A leucine near the end of a helix in dodecin, a small flavin-binding protein from Halobacteria, lay at the centre of this site. Strand residues extended its hydrophobic surface, and acidic side chains lined the rim. The binder was an antibody Fv, numbered sequentially along each chain.

Target sequence: MGETIKVIELVGTSTDSWEDAAQNALNDADELLENLSGIEIESQTADIEDGQIERYKTTVHVAFALQDR

Starting Fv: VH: EVQLLESGGGLVQPGGSLRLSCAASGFTFSSYAMSWVRQAPGKGLEWVSAINKGGDKTYYADSVKGRFTISRDNSKNTLYLQMNSLRAEDTAVYYCVKGDPSVIGLLSDDENSWGRGTTVTVSS VL: QSVLTQPPSVSEAPGQRVTIACSGSSSNINNELLSWYQQLPGKAPTLLIYYDDERASGVSDRFSGSKSGTSASLAISGLQSEDEADYYCAAVDIRLKKVVFGGGTKVTVL

This is the structural model for those sequences.
Amino acid sequence: MGETIKVIELVGTSTDSWEDAAQNALNDADELLENLSGIEIESQTADIEDGQIERYKTTVHVAFALQDR
Amino acid sequence: EVQLLESGGGLVQPGGSLRLSCAASGFTFSSYAMSWVRQAPGKGLEWVSAINKGGDKTYYADSVKGRFTISRDNSKNTLYLQMNSLRAEDTAVYYCVKGDPSVIGLLSDDENSWGRGTTVTVSS
Amino acid sequence: QSVLTQPPSVSEAPGQRVTIACSGSSSNINNELLSWYQQLPGKAPTLLIYYDDERASGVSDRFSGSKSGTSASLAISGLQSEDEADYYCAAVDIRLKKVVFGGGTKVTVL
Repeated sequence: MGETIKVIELVGTSTDSWEDAAQNALNDADELLENLSGIEIESQTADIEDGQIERYKTTVHVAFALQDR
Repeated sequence: EVQLLESGGGLVQPGGSLRLSCAASGFTFSSYAMSWVRQAPGKGLEWVSAINKGGDKTYYADSVKGRFTISRDNSKNTLYLQMNSLRAEDTAVYYCVKGDPSVIGLLSDDENSWGRGTTVTVSS
Repeated sequence: QSVLTQPPSVSEAPGQRVTIACSGSSSNINNELLSWYQQLPGKAPTLLIYYDDERASGVSDRFSGSKSGTSASLAISGLQSEDEADYYCAAVDIRLKKVVFGGGTKVTVL
């Protein structure tokens, strides 16, 4: 009767923010995974070019519940 | 008991078309994603396409995108693969595969979750 | 494009342990869900391992799967003659929305 939760790691990217990068990763997961239940932020990094942030990168752990097989 | 039966394979010339069908029984078809997987003679497995349980999300390998269309009719418990612009490299056994309920593209662990396959031969 | 690399063949004596590696061309397979399939000669494939390390229903505990950040592996302990088959890893690439099979590994029991 218990619910099994699986966790997968994704890296999202964005030119706008770390929050948008996380949302992009979540959107990718939502396409293929059922029953998304949460995310955990593991890291926030950025690519730098000429002293400017060029790209935000957010690593998330995405949780989803396994359905009965 | 899960049963999947593919049909519609055959010999076709390059540039031709075929439509594969897969009749499903022994499970609630509309509750599962489905996939097509192919295996060329003497070669390994290649994923071709997947479709979610509702039929509104479809996914394709790069090698077939734009030429193949996966679809399903949940009222008839049938999965389809329309194959257009066929090439010699499309020659393979095509398997209908019952999918995982949680992950589109992952395959089910049911005993008969793969069909027997239907053979497509593309040759001049 | 994602590519999964497997050794083309491995062999061992009965009762021994074999391990089959599965390496992705991407930098981190943690972005992918791994599964393993057995294809007996002349048969359709069957699922052994899904969600990286969960055994499919009815699969012997002699089979185990694992995944680290750079590779995955399938282990078969207590090798038996009926384990002679081709074994494929597969990955669901969540970001690219694709499924990729490895090239397959033939296991031979000596």

That leucine, Leu32, initially touched heavy-chain Tyr59 and Ile104 and light-chain Ile94 and Lys97. Each variant was compared with the parent, meaning the best design up to that point. All structures and effects came from computational prediction, and none was confirmed by experiment.

Light-chain N31H+Y51D+K97N was predicted to destabilize the complex. In the parent, Asn31 had rested on target Leu10, Tyr51 on Lys6 and Leu66, and Lys97 had formed a salt bridge with Asp28. The variant could not be placed reliably. Lost packing and charge pairing were plausible causes, but the replacements could not be judged separately.

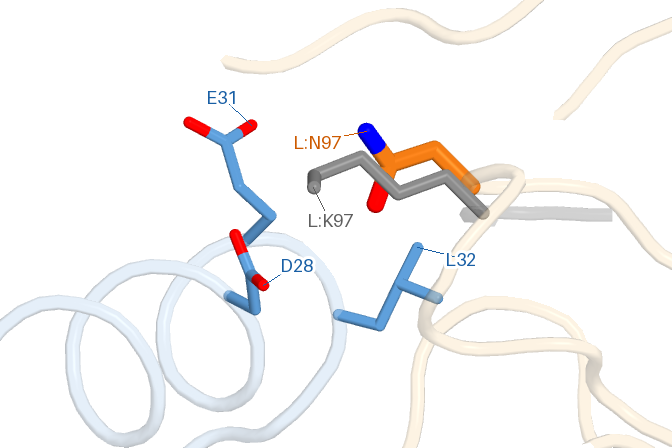
Light-chain K97N beside Asp28, Glu31 and Leu32, with the old side chain gray, the new one orange and target residues blue. Dashes in these pictures mark polar contacts in a single prediction; the text follows the consensus of the predictions, so the two can differ.

Light-chain V92I left the modelled interaction about the same. Both side chains in this CDR-L3 position only grazed target Leu32, so the extra carbon apparently found little to cover. A salt bridge appeared between light-chain Asp53 and target Lys6, without evident benefit.

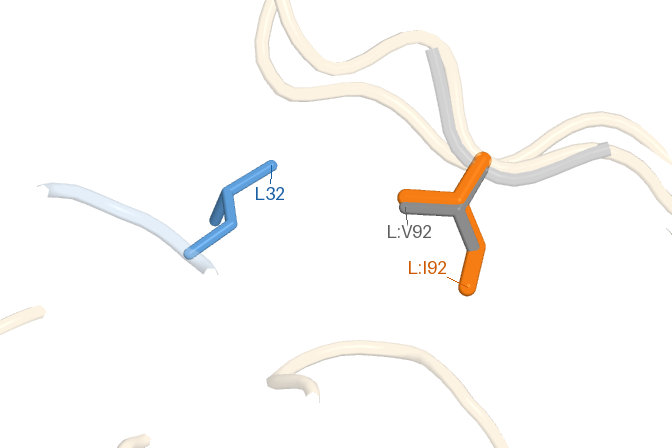
Light-chain V92I near target Leu32.

Predicted stability hardly moved with light-chain D52N. Neither residue kept steady contact with dodecin, which suggested that this CDR-L2 charge mattered little.

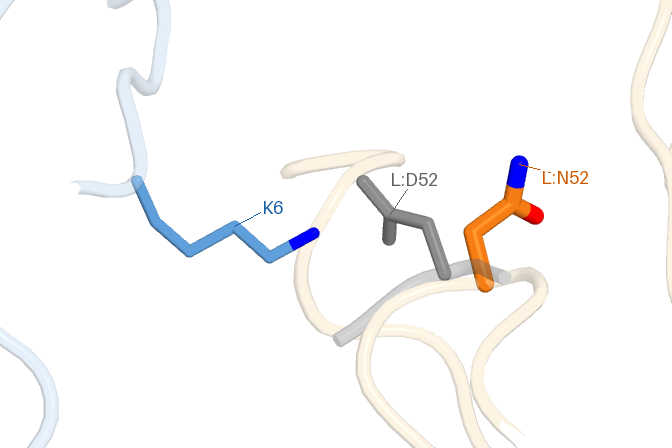
Light-chain D52N and target Lys6.

Heavy-chain S102I with light-chain N31W+R95K made little difference to the modelled interaction. Ile102 kept the serine's backbone hydrogen bond to target Glu34 but lost its contacts with Leu66 and Gln67, and Trp31 left Leu10. Lys95 gained a salt bridge to target Asp28, so gains and losses may have cancelled.

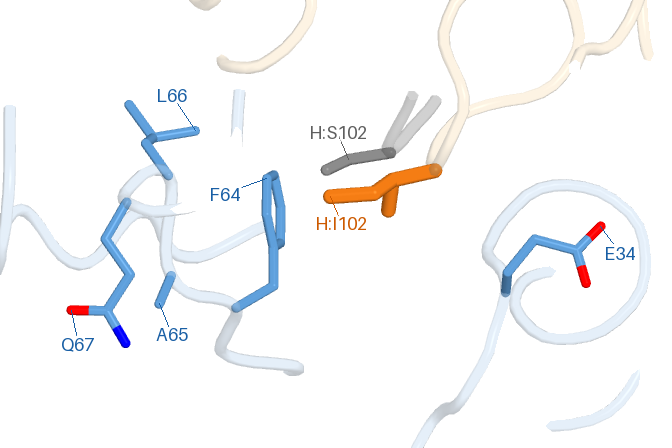
Heavy-chain S102I among target Glu34, Phe64, Leu66 and Gln67.

Heavy-chain I104P was predicted to be roughly neutral. Proline, which has no backbone NH, still packed against target Leu32 but lacked the isoleucine's backbone hydrogen bond to it. New bonds to the target backbone, from heavy-chain Lys57 and light-chain Asn31, perhaps compensated.

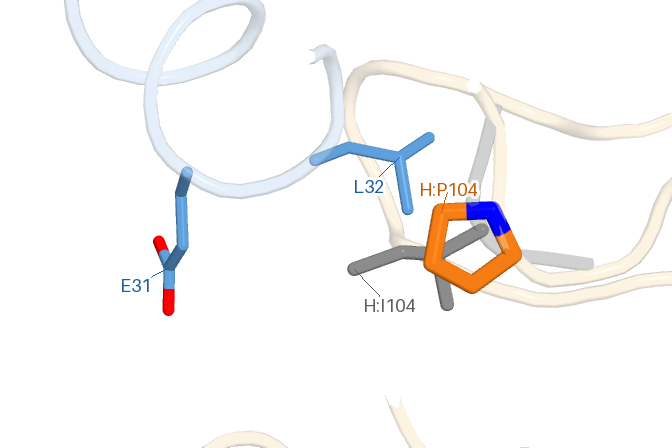
Heavy-chain I104P beside target Glu31 and Leu32.

The modelled interaction got weaker with light-chain I94R. This CDR-L3 isoleucine had nestled among target Ile8, Leu10, Ala29, Leu32 and Leu33, and arginine yielded no dependable binding geometry. Burying a charge among these nonpolar side chains was probably too costly.

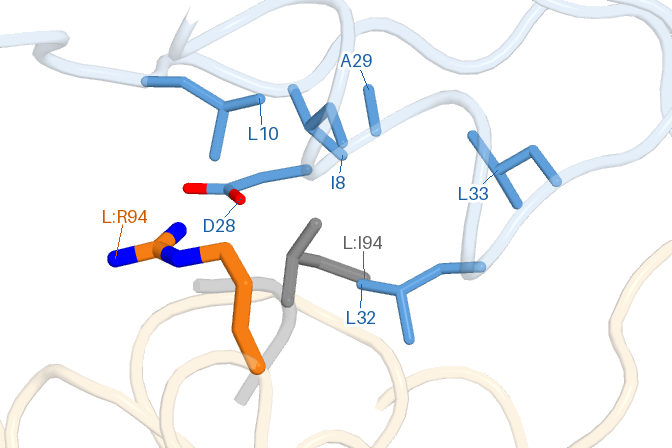
Light-chain I94R facing target Ile8, Leu10, Leu32 and Leu33.

Light-chain I94F was predicted to stabilize the complex and became the parent. The ring retained the contacts with target Ile8, Leu10, Leu32 and Leu33, touching Asp28 in place of Ala29, while light-chain Asn31 gained a hydrogen bond to the target's Val11 backbone. A larger side chain that remained nonpolar probably filled the patch better.

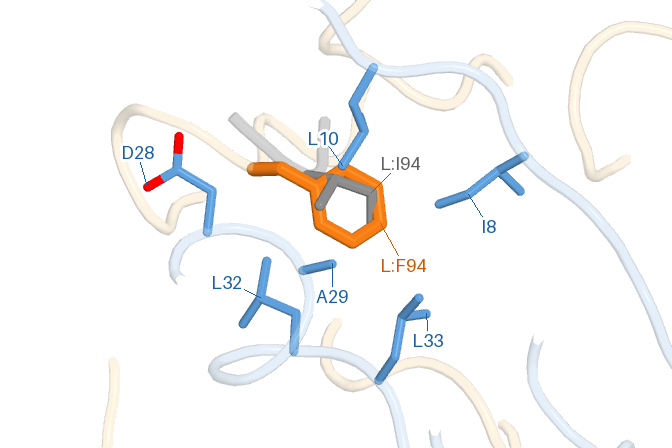
Light-chain I94F among target Ile8, Leu10, Asp28, Leu32 and Leu33.

Heavy-chain Y59K weakened the modelled interaction. The CDR-H2 tyrosine had hydrogen-bonded to both the side chain and backbone of target Glu31 while packing on Leu32. Lysine still touched Leu32 and formed a salt bridge with Glu31, but the backbone bond disappeared and light-chain contacts shifted. An exposed ion pair seemed a poor substitute for the rigid ring and its hydroxyl.

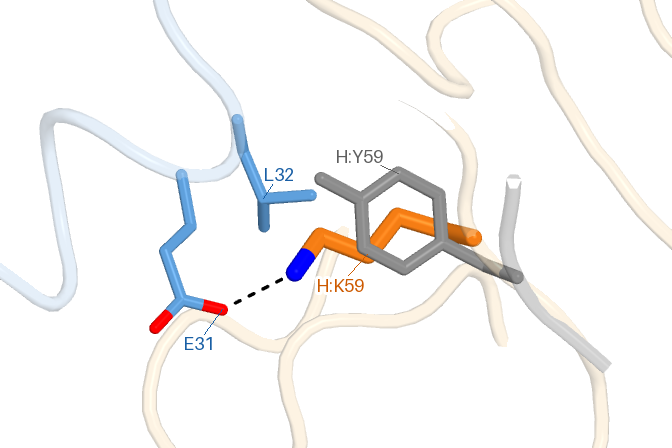
Heavy-chain Y59K against target Glu31 and Leu32.

Light-chain Y51E was predicted to destabilize the complex greatly. The CDR-L2 tyrosine had lain against target Lys6 and Leu66, and with glutamate no reliable arrangement emerged. Although an acid might have paired with Lys6, aromatic packing apparently mattered more, consistent with the earlier variant containing Y51D.

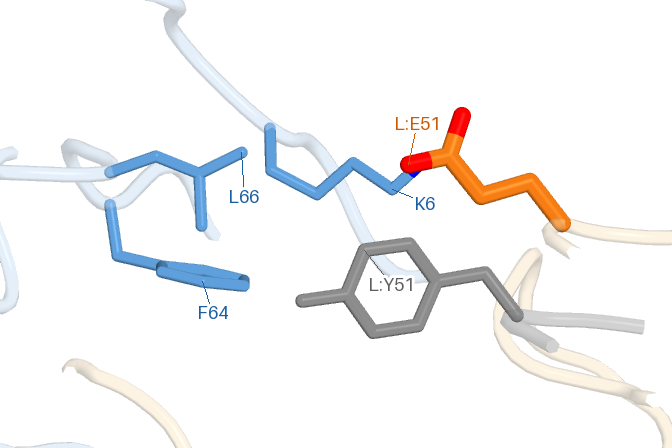
Light-chain Y51E near target Lys6, Phe64 and Leu66.

With light-chain D93K, the modelled interaction became weaker. Both residues merely brushed target Leu32, but nearby light-chain Lys97 lost its Asp28 salt bridge and its packing on Leu32. The aspartate may have helped position that lysine within CDR-L3.

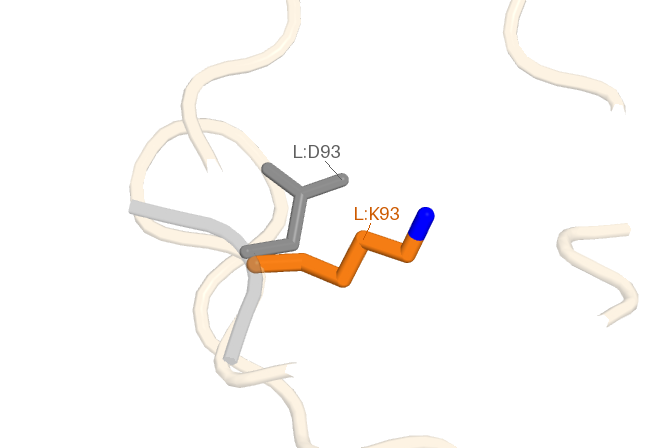
Light-chain D93K, with no target residue close enough to be drawn.

Heavy-chain N52K strengthened the modelled interaction and was carried forward alongside Phe94. Asparagine had made no lasting contact, whereas the longer lysine reached from CDR-H2 to the backbone of target Glu31. Its positive charge probably suited this acidic helix end. Heavy-chain Tyr59 also packed against Glu31, and light-chain Asn30 took over from Asn31 at target Leu10 and Val11.

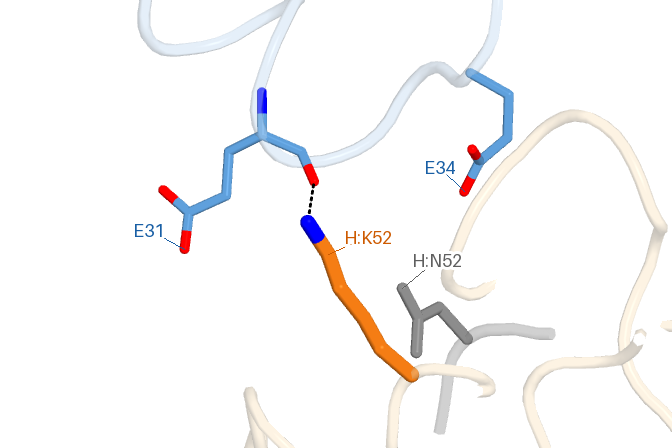
Heavy-chain N52K near target Glu31 and Glu34.

Heavy-chain V103I with light-chain E54L+R95S was predicted to destabilize the complex. Ile103 kept the valine's contact with target Leu33 but not Phe64, Leu54 newly touched Leu66, and Ser95, like the arginine, stayed peripheral. Heavy-chain Lys53 gained a salt bridge to target Glu34, but heavy-chain Ile104 and light-chain Asn30 lost their bonds to the target backbone. Those losses may have dominated, though no single replacement could be blamed.

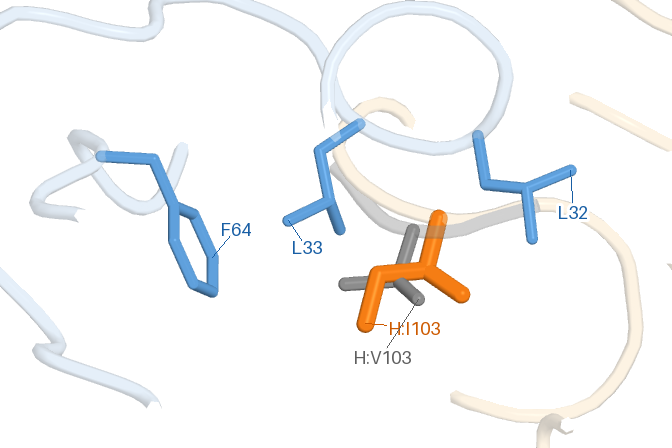
Heavy-chain V103I with target Leu32, Leu33 and Phe64.

Heavy-chain V103I+D110N with light-chain I29G made the modelled interaction stronger and became the parent. Ile103 again touched target Leu33 without Phe64, and the Lys53 bridge to Glu34 reappeared, this time with the backbone bonds intact. Position 110 had no steady contact before or after, while Gly29 gave up packing on target Val11 and only skimmed Glu9. Removing an acid may have helped against this acidic target, but the source of the gain remained unresolved.

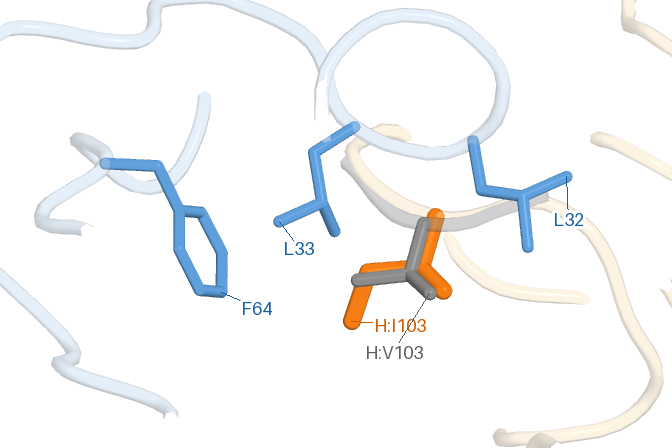
Heavy-chain V103I beside target Leu32, Leu33 and Phe64.

The modelled interaction got much weaker with light-chain N30M+E32Q+F94Y. Met30 lost the asparagine's packing on target Leu10 and its bond to the Val11 backbone. Gln32 kept the backbone bond to target Glu9 but no longer packed against it, and Tyr94 lost contact with Ala29. The bridge from heavy-chain Lys53 also broke. A lost CDR-L1 anchor or a hydroxyl in the nonpolar patch could each have contributed.

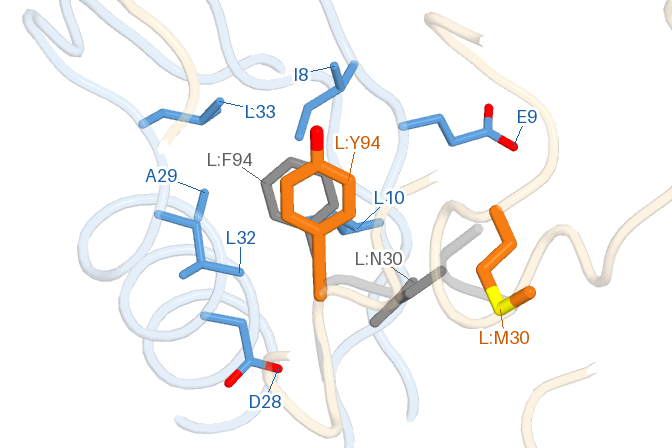
Light-chain F94Y and N30M with target Ile8, Leu10, Ala29 and Leu32.

Heavy-chain P101E had no clear effect on predicted stability and was not kept. Proline had only skirted target Glu34 and Gln67, and glutamate remained at the fringe of Glu34, probably too exposed to matter.

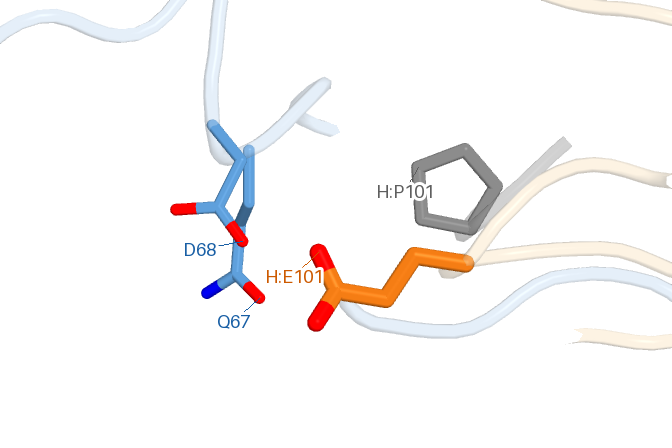
Heavy-chain P101E near target Gln67 and Asp68.

The best design combined heavy-chain N52K+V103I+D110N with light-chain I29G+I94F. Its modelled interaction was far stronger than that of the starting Fv, and its interface was predicted with confidence.

Final Fv: VH: EVQLLESGGGLVQPGGSLRLSCAASGFTFSSYAMSWVRQAPGKGLEWVSAIKKGGDKTYYADSVKGRFTISRDNSKNTLYLQMNSLRAEDTAVYYCVKGDPSIIGLLSDNENSWGRGTTVTVSS VL: QSVLTQPPSVSEAPGQRVTIACSGSSSNGNNELLSWYQQLPGKAPTLLIYYDDERASGVSDRFSGSKSGTSASLAISGLQSEDEADYYCAAVDFRLKKVVFGGGTKVTVL

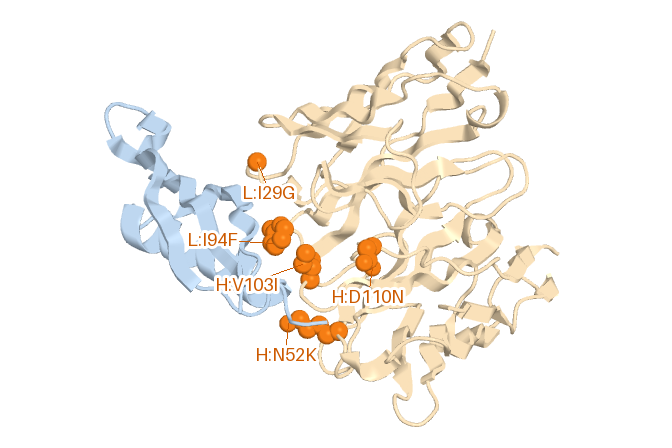
The final complex, with dodecin pale blue, the Fv pale orange and side chains that differ from the start as orange spheres.

Overall, the predictions favored nonpolar coverage of target Ile8, Leu10, Leu32 and Leu33, with phenylalanine at light-chain 94 and aliphatic residues at heavy-chain 103 and 104. They preferred tyrosine at light-chain 51 against target Leu66, and at heavy-chain 59 against Glu31. Around the acidic rim, the best design placed heavy-chain Lys52 at the Glu31 backbone, heavy-chain Lys53 at Glu34 and light-chain Lys97 at Asp28. Light-chain Asn30 and Glu32 bonded to the backbone of the target strand at Val11 and Glu9.

The predictions disfavored arginine in the hydrophobic patch, charged substitutes for either tyrosine, and charge reversal at light-chain 93. Added positive charge was favored where it supplied a new contact while leaving the aromatic packing and neighbouring salt bridges in place.